Biochemist: A histidine stands on a helix at the binding site of our target, flavin reductase, beside an arginine-rich loop.

The target sequence is: MDIPPAAAALRTVLGEFVTGVTVLTVGGPLPHGMTANSFTSVSLDPPLVLLCVSRDSLMSACLADADGFGISVLAAGQEHLARHFADRRRQPGHAQFTSVGWSPGERTGAPLLHGALAWLECRPWRCHDGGDHVIVVGRLVAARTAADSDALIFRRGRFDRYGNPRPAAGRRHIQPLLKEAQ

The starting 94-residue minibinder is: MKEILIGVLEVDLKVLEAEYAKTGSKNDEREVEFTRKVIEFLKNGELDKAIELKDKVLSNDDPELEEFKKFVKVQMAMVYTMLSGKFDGSLIDN

Backbone model:
């Protein structure tokens, strides 16, 4: 798909904003997954998150009647999953999960990807017009951290890792991230 | 592209058949039968008949069909997406 020159210039500027990477999933008889970096938290009470999903996407059709969905926050070692669920030529349906490690979320049945840093499960809350996207707000019904590893990040159209790339010679340690922030 | 779509639907069909074998439910049976018909219509170049079947199901007001209608909407959205080449979902805007 060709992108108009003005949109391409905008995308370059917006790409300076570094994000984490997630895979949004819907379970049920015809499951689907899609890589998204538009994830953000919205509220703690009620507990809300959002993602932006293209109106023309199969994911938007899957979400329209879904009772719940899942979000897997990807670790640095999961670039292959990010690429798989972003690949426009991937086979949809159950085929997209045949080579992927996942378990159904206990509250939603949505596929939650093994090895992720965190898993979230949502009930649909509201949808809002976002132009060529739908802003999908979900109410969290489950949330937990999982793997303790570096985060996968996305900037300028490239995947990279966030974390301590190498400990100083002769030392190993695990630094707490932000223990006072709680 | 049509051959790949039929393969995708055949993978789904095997999963749907296993679920029906486990539950015996009418809804699972309907999902299996609809998927089989869609595959057959696609093999015969008869997409219009798959669309007609979808429209017939979606226009039926029987409340017992509500879950089946959701399935039909998603499966046909998948069919249209694969045939049109409009897959999701870029990683955002880059």
């Amino acid at each position: 798909m060709d992108i108009p020159p003005a949109a391409a210039a905008l995308r370059t500027v917006l790409g300076e904003f570094v994000t984490g990477v997630t895979v949004l999933t819907v379970g049920g008889p015809l499951p689907h997954g899609m890589t998204a970096n538009s994830f953000t938290s919205v509220s703690l009470d009620p507990p809300l998150v959002l993602l932006c999903v293209s109106r023309d996407s199969l994911m938007s059709a899957c979400l329209a009647d879904a009772d719940g969905f899942g979000i897997s926050v990807l670790a640095a070692g999961q670039e292959h999953l990010a690429r798989h669920f972003a690949d426009r030529r991937r086979q949809p349906g159950h085929a997209q999960f045949t080579s992927v490690g996942w378990s159904p979320g206990e509250r939603t049945g949505a596929p939650l990807l093994h090895g992720a840093l965190a898993w979230l499960e949502c009930r649909p809350w509201r949808c809002h017009d976002g132009g060529d996207h739908v802003i999908v707000v979900g109410r969290l019904v489950a949330a937990r951290t999982a793997a303790d590893s570096d985060a996968l990040i996305f900037r300028r159209g490239r995947f990279d890792r966030y974390g301590n790339p190498r400990p100083a010679a002769g030392r190993r340690h695990i630094q707490p991230l932000l223990k006072e922030a709680q | 592209m049509k051959e790949i779509l039929i393969g995708v639907l055949e993978v789904d069909l095997k999963v749907l058949e296993a679920e029906y074998a486990k539950t015996g439910s009418k809804n699972d049976e309907r999902e299996v039968e609809f998927t089989r018909k869609v595959i057959e219509f696609l093999k015969n170049g008869e997409l219009d008949k798959a669309i007609e079947l979808k429209d017939k199901v979606l226009s039926n007001d029987d409340p017992e069909l509500e879950e089946f209608k959701k399935f039909v909407k998603v499966q046909m959205a998948m069919v249209y997406t694969m045939l049109s080449g409009k897959f999701d979902g870029s990683l955002i805007d880059n």

Structural biologist: Every structure and outcome here is a computed prediction, untested by experiment.

Biochemist: Binder Glu31, in helix 2, rests against target Pro29. Before I order E31Y, does it hurt binding?

Structural biologist: No, it is predicted to help. Tyr31 meets the same proline, and an aromatic ring probably suits that nonpolar surface better than a carboxylate. This variant becomes the parent, the design we build on and compare against.

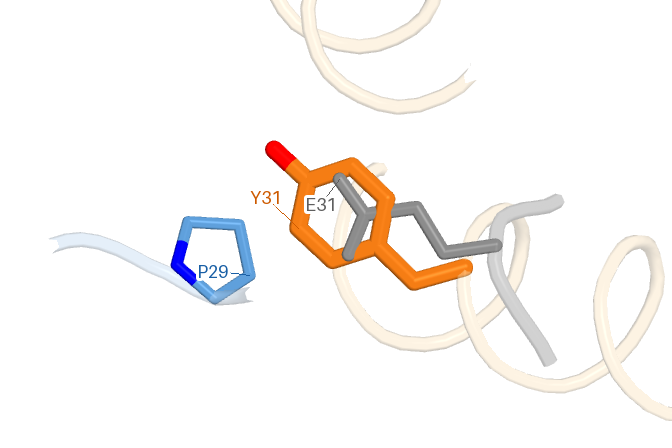
E31Y beside target Pro29, with the old side chain gray, the new one orange and target residues blue. Throughout, dashed lines are the polar contacts of just the one model drawn; some don't hold up in repeat predictions, and the text doesn't count them.

Biochemist: Binder Lys73, in helix 4, forms a salt bridge with target Asp65. Does K73R cost us anything?

Structural biologist: No, predicted binding holds. Arginine keeps the bridge, so either positive side chain seems to serve. With no gain, the parent keeps lysine.

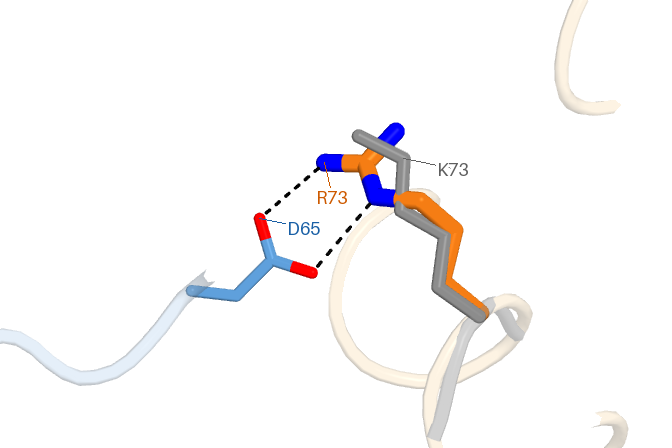
K73R with target Asp65.

Biochemist: Ile92, in the binder's tail loop, touches target Arg11. Does binding get worse or better with I92D?

Structural biologist: Neither, in the model. Asp92 finds no lasting partner despite the nearby positive charge, while binder Ser90 picks up target Arg88. The tail may simply readjust. Ile92 stays.

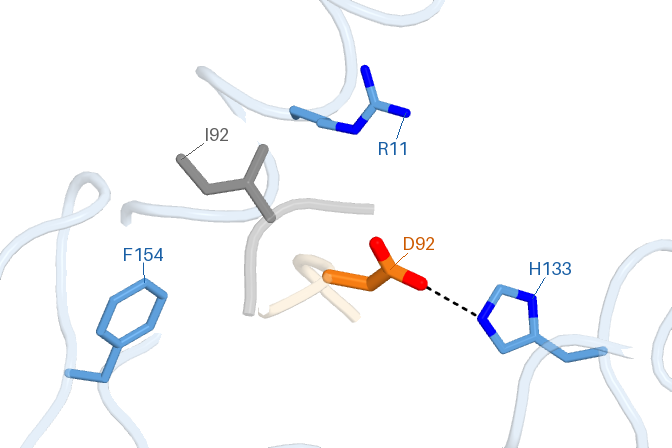
I92D with target Arg11, His133 and Phe154.

Biochemist: Binder Val8, in helix 1, lies against target Gln91 and Pro92. Is V8Q likely to reinforce the interaction?

Structural biologist: No, it is predicted to undermine it severely. Gln8 keeps both contacts and adds a hydrogen bond to the proline's backbone, but binder Val11 loses target His94 and Ala95. The longer side chain probably pushes helix 1 out of position, so we keep valine.

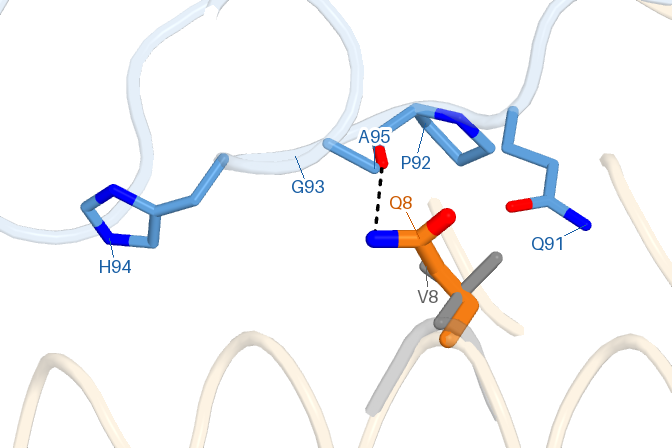
V8Q with target Gln91, Pro92, His94 and Ala95.

Biochemist: Ser90, in the binder's tail, has no stable target contact in the parent. Would S90I hurt binding?

Structural biologist: No, it is computed to be essentially neutral. Ile90 reaches target Arg88, but that contact apparently adds little, and the parent stands.

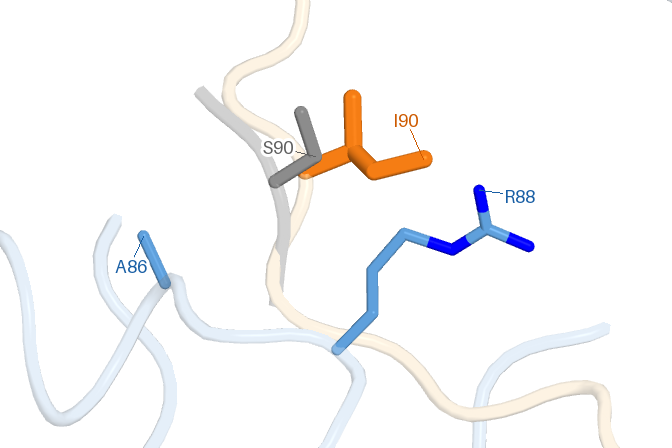
S90I with target Ala86 and Arg88.

Biochemist: In the same binder loop, Phe87 leans on target Arg88. Is there a price for F87A?

Structural biologist: None is predicted. Alanine still touches that arginine, although binder Lys70 loses a salt bridge to target Asp67. The ring seems dispensable, but the substitution isn't carried forward.

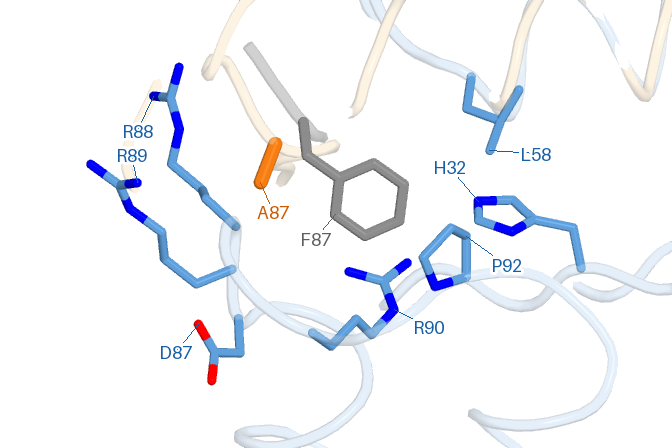
F87A with target His32, Leu58, Arg88 and Pro92.

Biochemist: And with F87Y at that same contact with target Arg88, is binding worse or better?

Structural biologist: Most likely neither, the predictions say. Tyr87 also reaches target Arg90 and Pro92, while binder Ile92 loses target Arg11. Those changes may offset each other, and Phe87 remains.

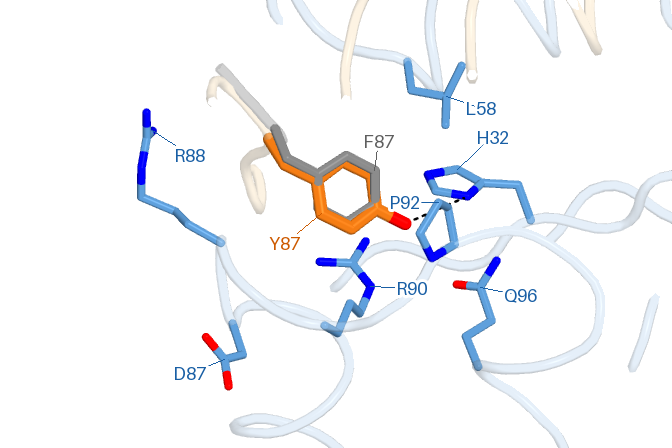
F87Y with target Arg88, Arg90 and Pro92.

Biochemist: Asp93, near the binder's end, hydrogen-bonds to target His133 and, through its backbone, to target Arg11. Is D93N likely to strengthen the interaction?

Structural biologist: No, the modelled strength is about the same. Asn93 only grazes target Arg11, Asn37, Ser38 and Phe154, and binder Leu91 loses target Asn37. The original hydrogen bonds apparently count for little. The parent is unchanged.

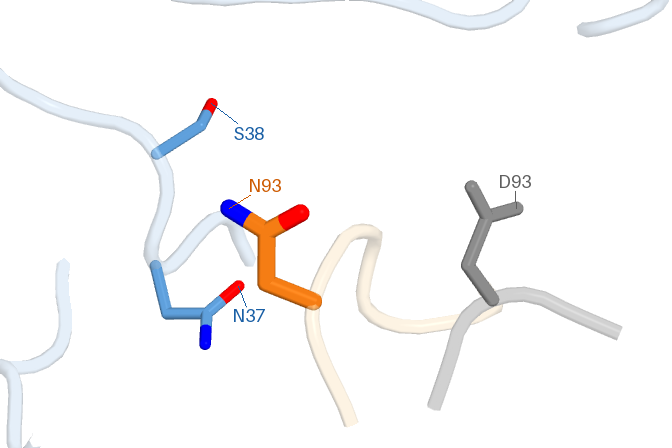
D93N with target Asn37 and Ser38, the old binder overlaid on the new pose.

Biochemist: Back to binder Ile92, against target Arg11. Before I order I92L, does it harm binding?

Structural biologist: No, it should be neutral, going by the model. Leucine keeps that contact and adds target Phe154, and the backbone of binder Asp93 bonds to target His133. These additions bring no evident benefit, so isoleucine stays.

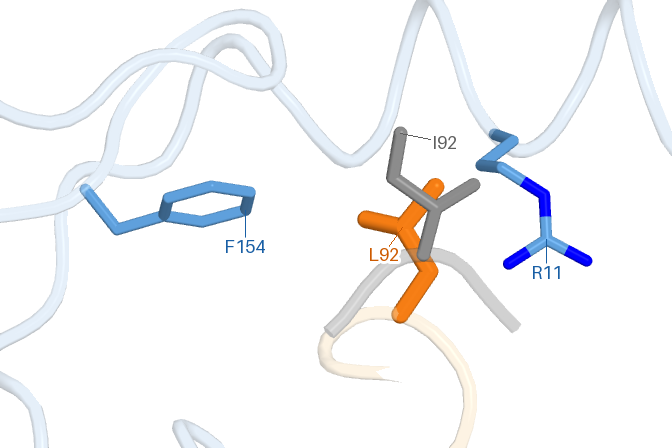
I92L with target Arg11 and Phe154.

Biochemist: Gly89, in the binder's tail, brushes target Met34 and Ala86. Does G89A cost us binding?

Structural biologist: No, it is expected to hold. Ala89 skims target Arg88. Binder Asp88 loses target Met34 and Met59, and binder Leu91 loses target Thr35, while binder Ile92 gains target Phe154. The tail seems to shift around the methyl group. We keep glycine.

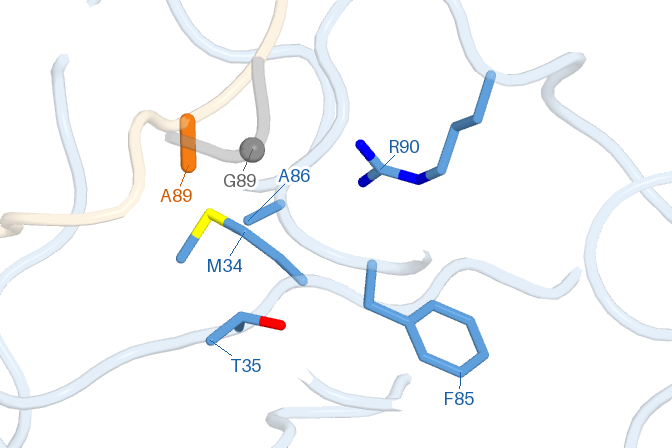
G89A with target Met34, Thr35 and Ala86.

Biochemist: Next door, binder Asp88 hydrogen-bonds to the target's His32 and Met59 backbone, touches its Met34, Ser57 and Leu58, and forms a salt bridge with its Arg90. Is binding worse or better with D88G?

Structural biologist: Neither, by prediction. Gly88 makes only glancing contact with target Arg88, and binder Leu91 and Ile92 lose target Phe159 and Arg11, respectively. The contacts don't explain why so much can go without a penalty. Asp88 stays.

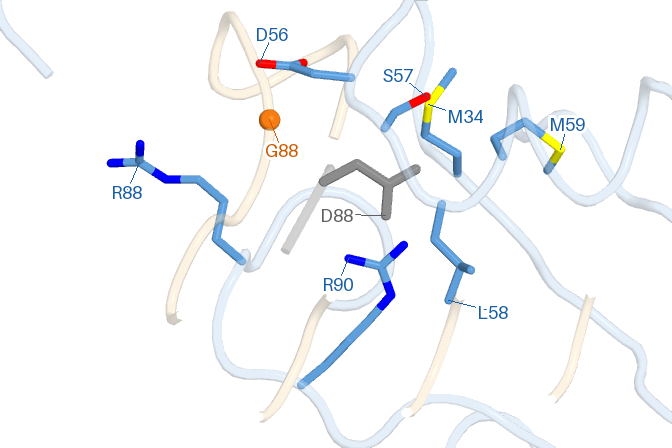
D88G with target Met34, Ser57, Leu58, Met59 and Arg90.

Biochemist: Binder Met78, in helix 4, sits against target Leu58 and Pro92. Is M78L likely to reinforce binding?

Structural biologist: No, the prediction leaves it as is. Leucine covers the same pair, plausibly as an equivalent nonpolar filler, though binder Asp88 loses contacts with target His32, Met34 and Leu58. The parent keeps methionine.

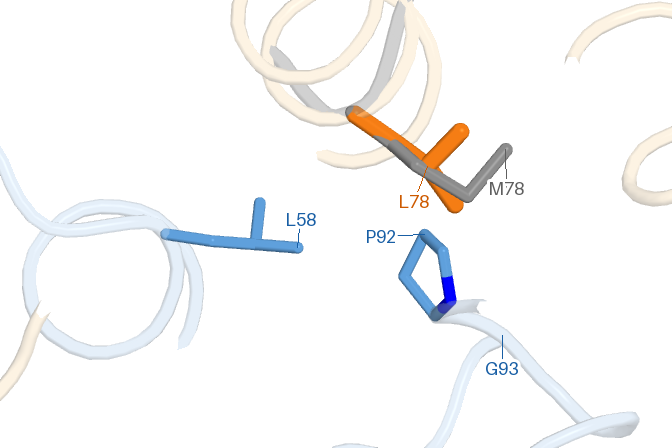
M78L with target Leu58, Pro92 and Gly93.

Biochemist: Binder Asp12, in helix 1, touches target Leu30 and His94 and hydrogen-bonds to that histidine's backbone. Does D12A hurt?

Structural biologist: Yes, predicted binding suffers badly. Alanine scarcely reaches either residue, and binder Val11 loses the histidine too. New tail contacts with target Phe154 and Arg11 don't compensate. The aspartate probably anchors helix 1 through a hydrogen bond that a methyl group cannot make, and it stays.

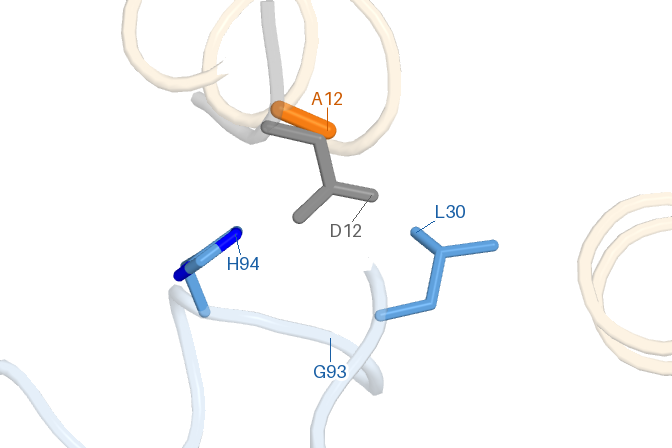
D12A with target Leu30, Gly93 and His94.

Biochemist: This round returns to binder Val8, against target Gln91 and Pro92. Does V8G cost us anything?

Structural biologist: No, it gains predicted binding. Gly8 hardly meets that pair, but binder Met1 and Ile4 now reach target Arg89, and Ile4 also meets target Gln91. An unfavorable approach between binder Glu67 and target Asp67 disappears, as do salt bridges from binder Lys70 and Asp88 to target Asp67 and Arg90. Glycine usually destabilizes helices, but here it may let helix 1 settle closer. This is the new parent.

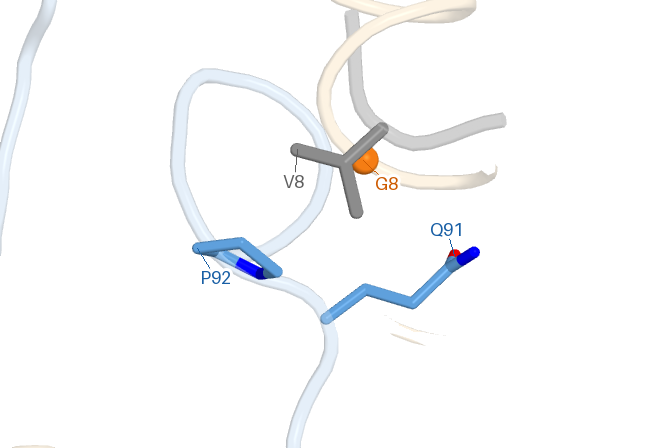
V8G with target Gln91 and Pro92.

Biochemist: With binder Gly8 just brushing target Gln91 and Pro92, does G8M make binding worse or better?

Structural biologist: Worse, according to the model. Met8 rests on target Pro92, and binder Met78 gains target Leu30 and Gly93. However, binder Met1 and Ile4 lose target Arg89, binder Phe87 loses target His32, and those two acidic residues approach again. As with glutamine, bulk here probably disturbs the fit. Glycine stays.

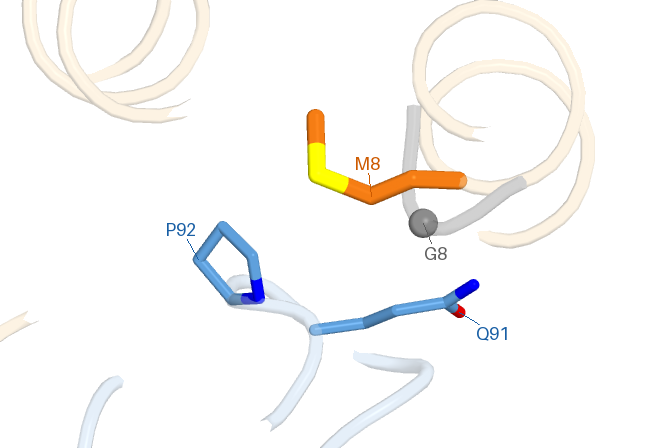
G8M with target Gln91 and Pro92.

Biochemist: Binder Met78 still contacts target Leu58 and Pro92. Is M78Q likely to reinforce the interaction?

Structural biologist: No, it is expected to stay much the same. Glutamine keeps both contacts, as leucine does, so filling the space may matter more than being strictly nonpolar. The parent stands.

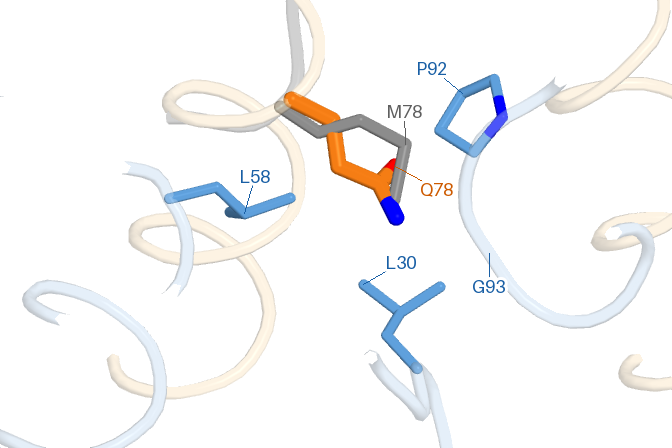
M78Q with target Leu30, Leu58, Pro92 and Gly93.

Biochemist: Which design comes out best overall?

Structural biologist: The one carrying E31Y and V8G, which is predicted to be far better than the start.

Its sequence is: MKEILIGGLEVDLKVLEAEYAKTGSKNDERYVEFTRKVIEFLKNGELDKAIELKDKVLSNDDPELEEFKKFVKVQMAMVYTMLSGKFDGSLIDN

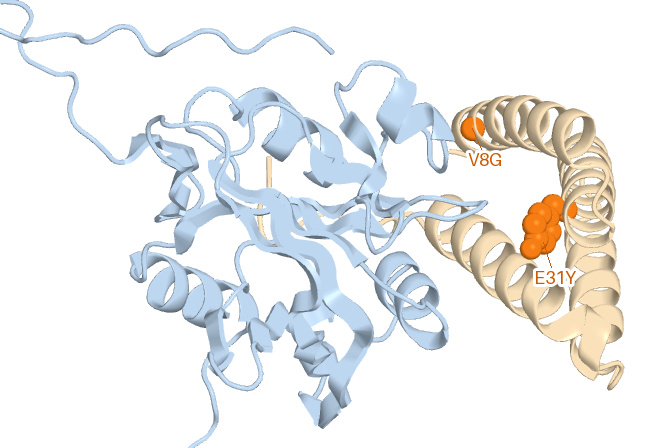
The whole final complex, target pale blue and binder pale orange, with the E31Y and V8G changes as orange spheres.

Biochemist: So what does this target want from a binder?

Structural biologist: The predictions favor a close fit of helix 1 around target Pro92 and His94. On the binder, that means glycine at position 8, Asp12 bonding to the histidine's backbone, and nonpolar Val11 and Val15 alongside. They also favor tyrosine over glutamate at binder position 31, against target Pro29.

In helix 4, binder position 73 accepts lysine or arginine opposite target Asp65, and position 78 accepts methionine, leucine or glutamine. Binder Phe71 and Val74 cover target Leu30, though no round tests them or the valines beside the histidine. The tail makes many contacts, yet no single substitution tried there appreciably changes predicted binding. Above all, the predictions argue against a long side chain at binder position 8 and against trimming Asp12 to alanine.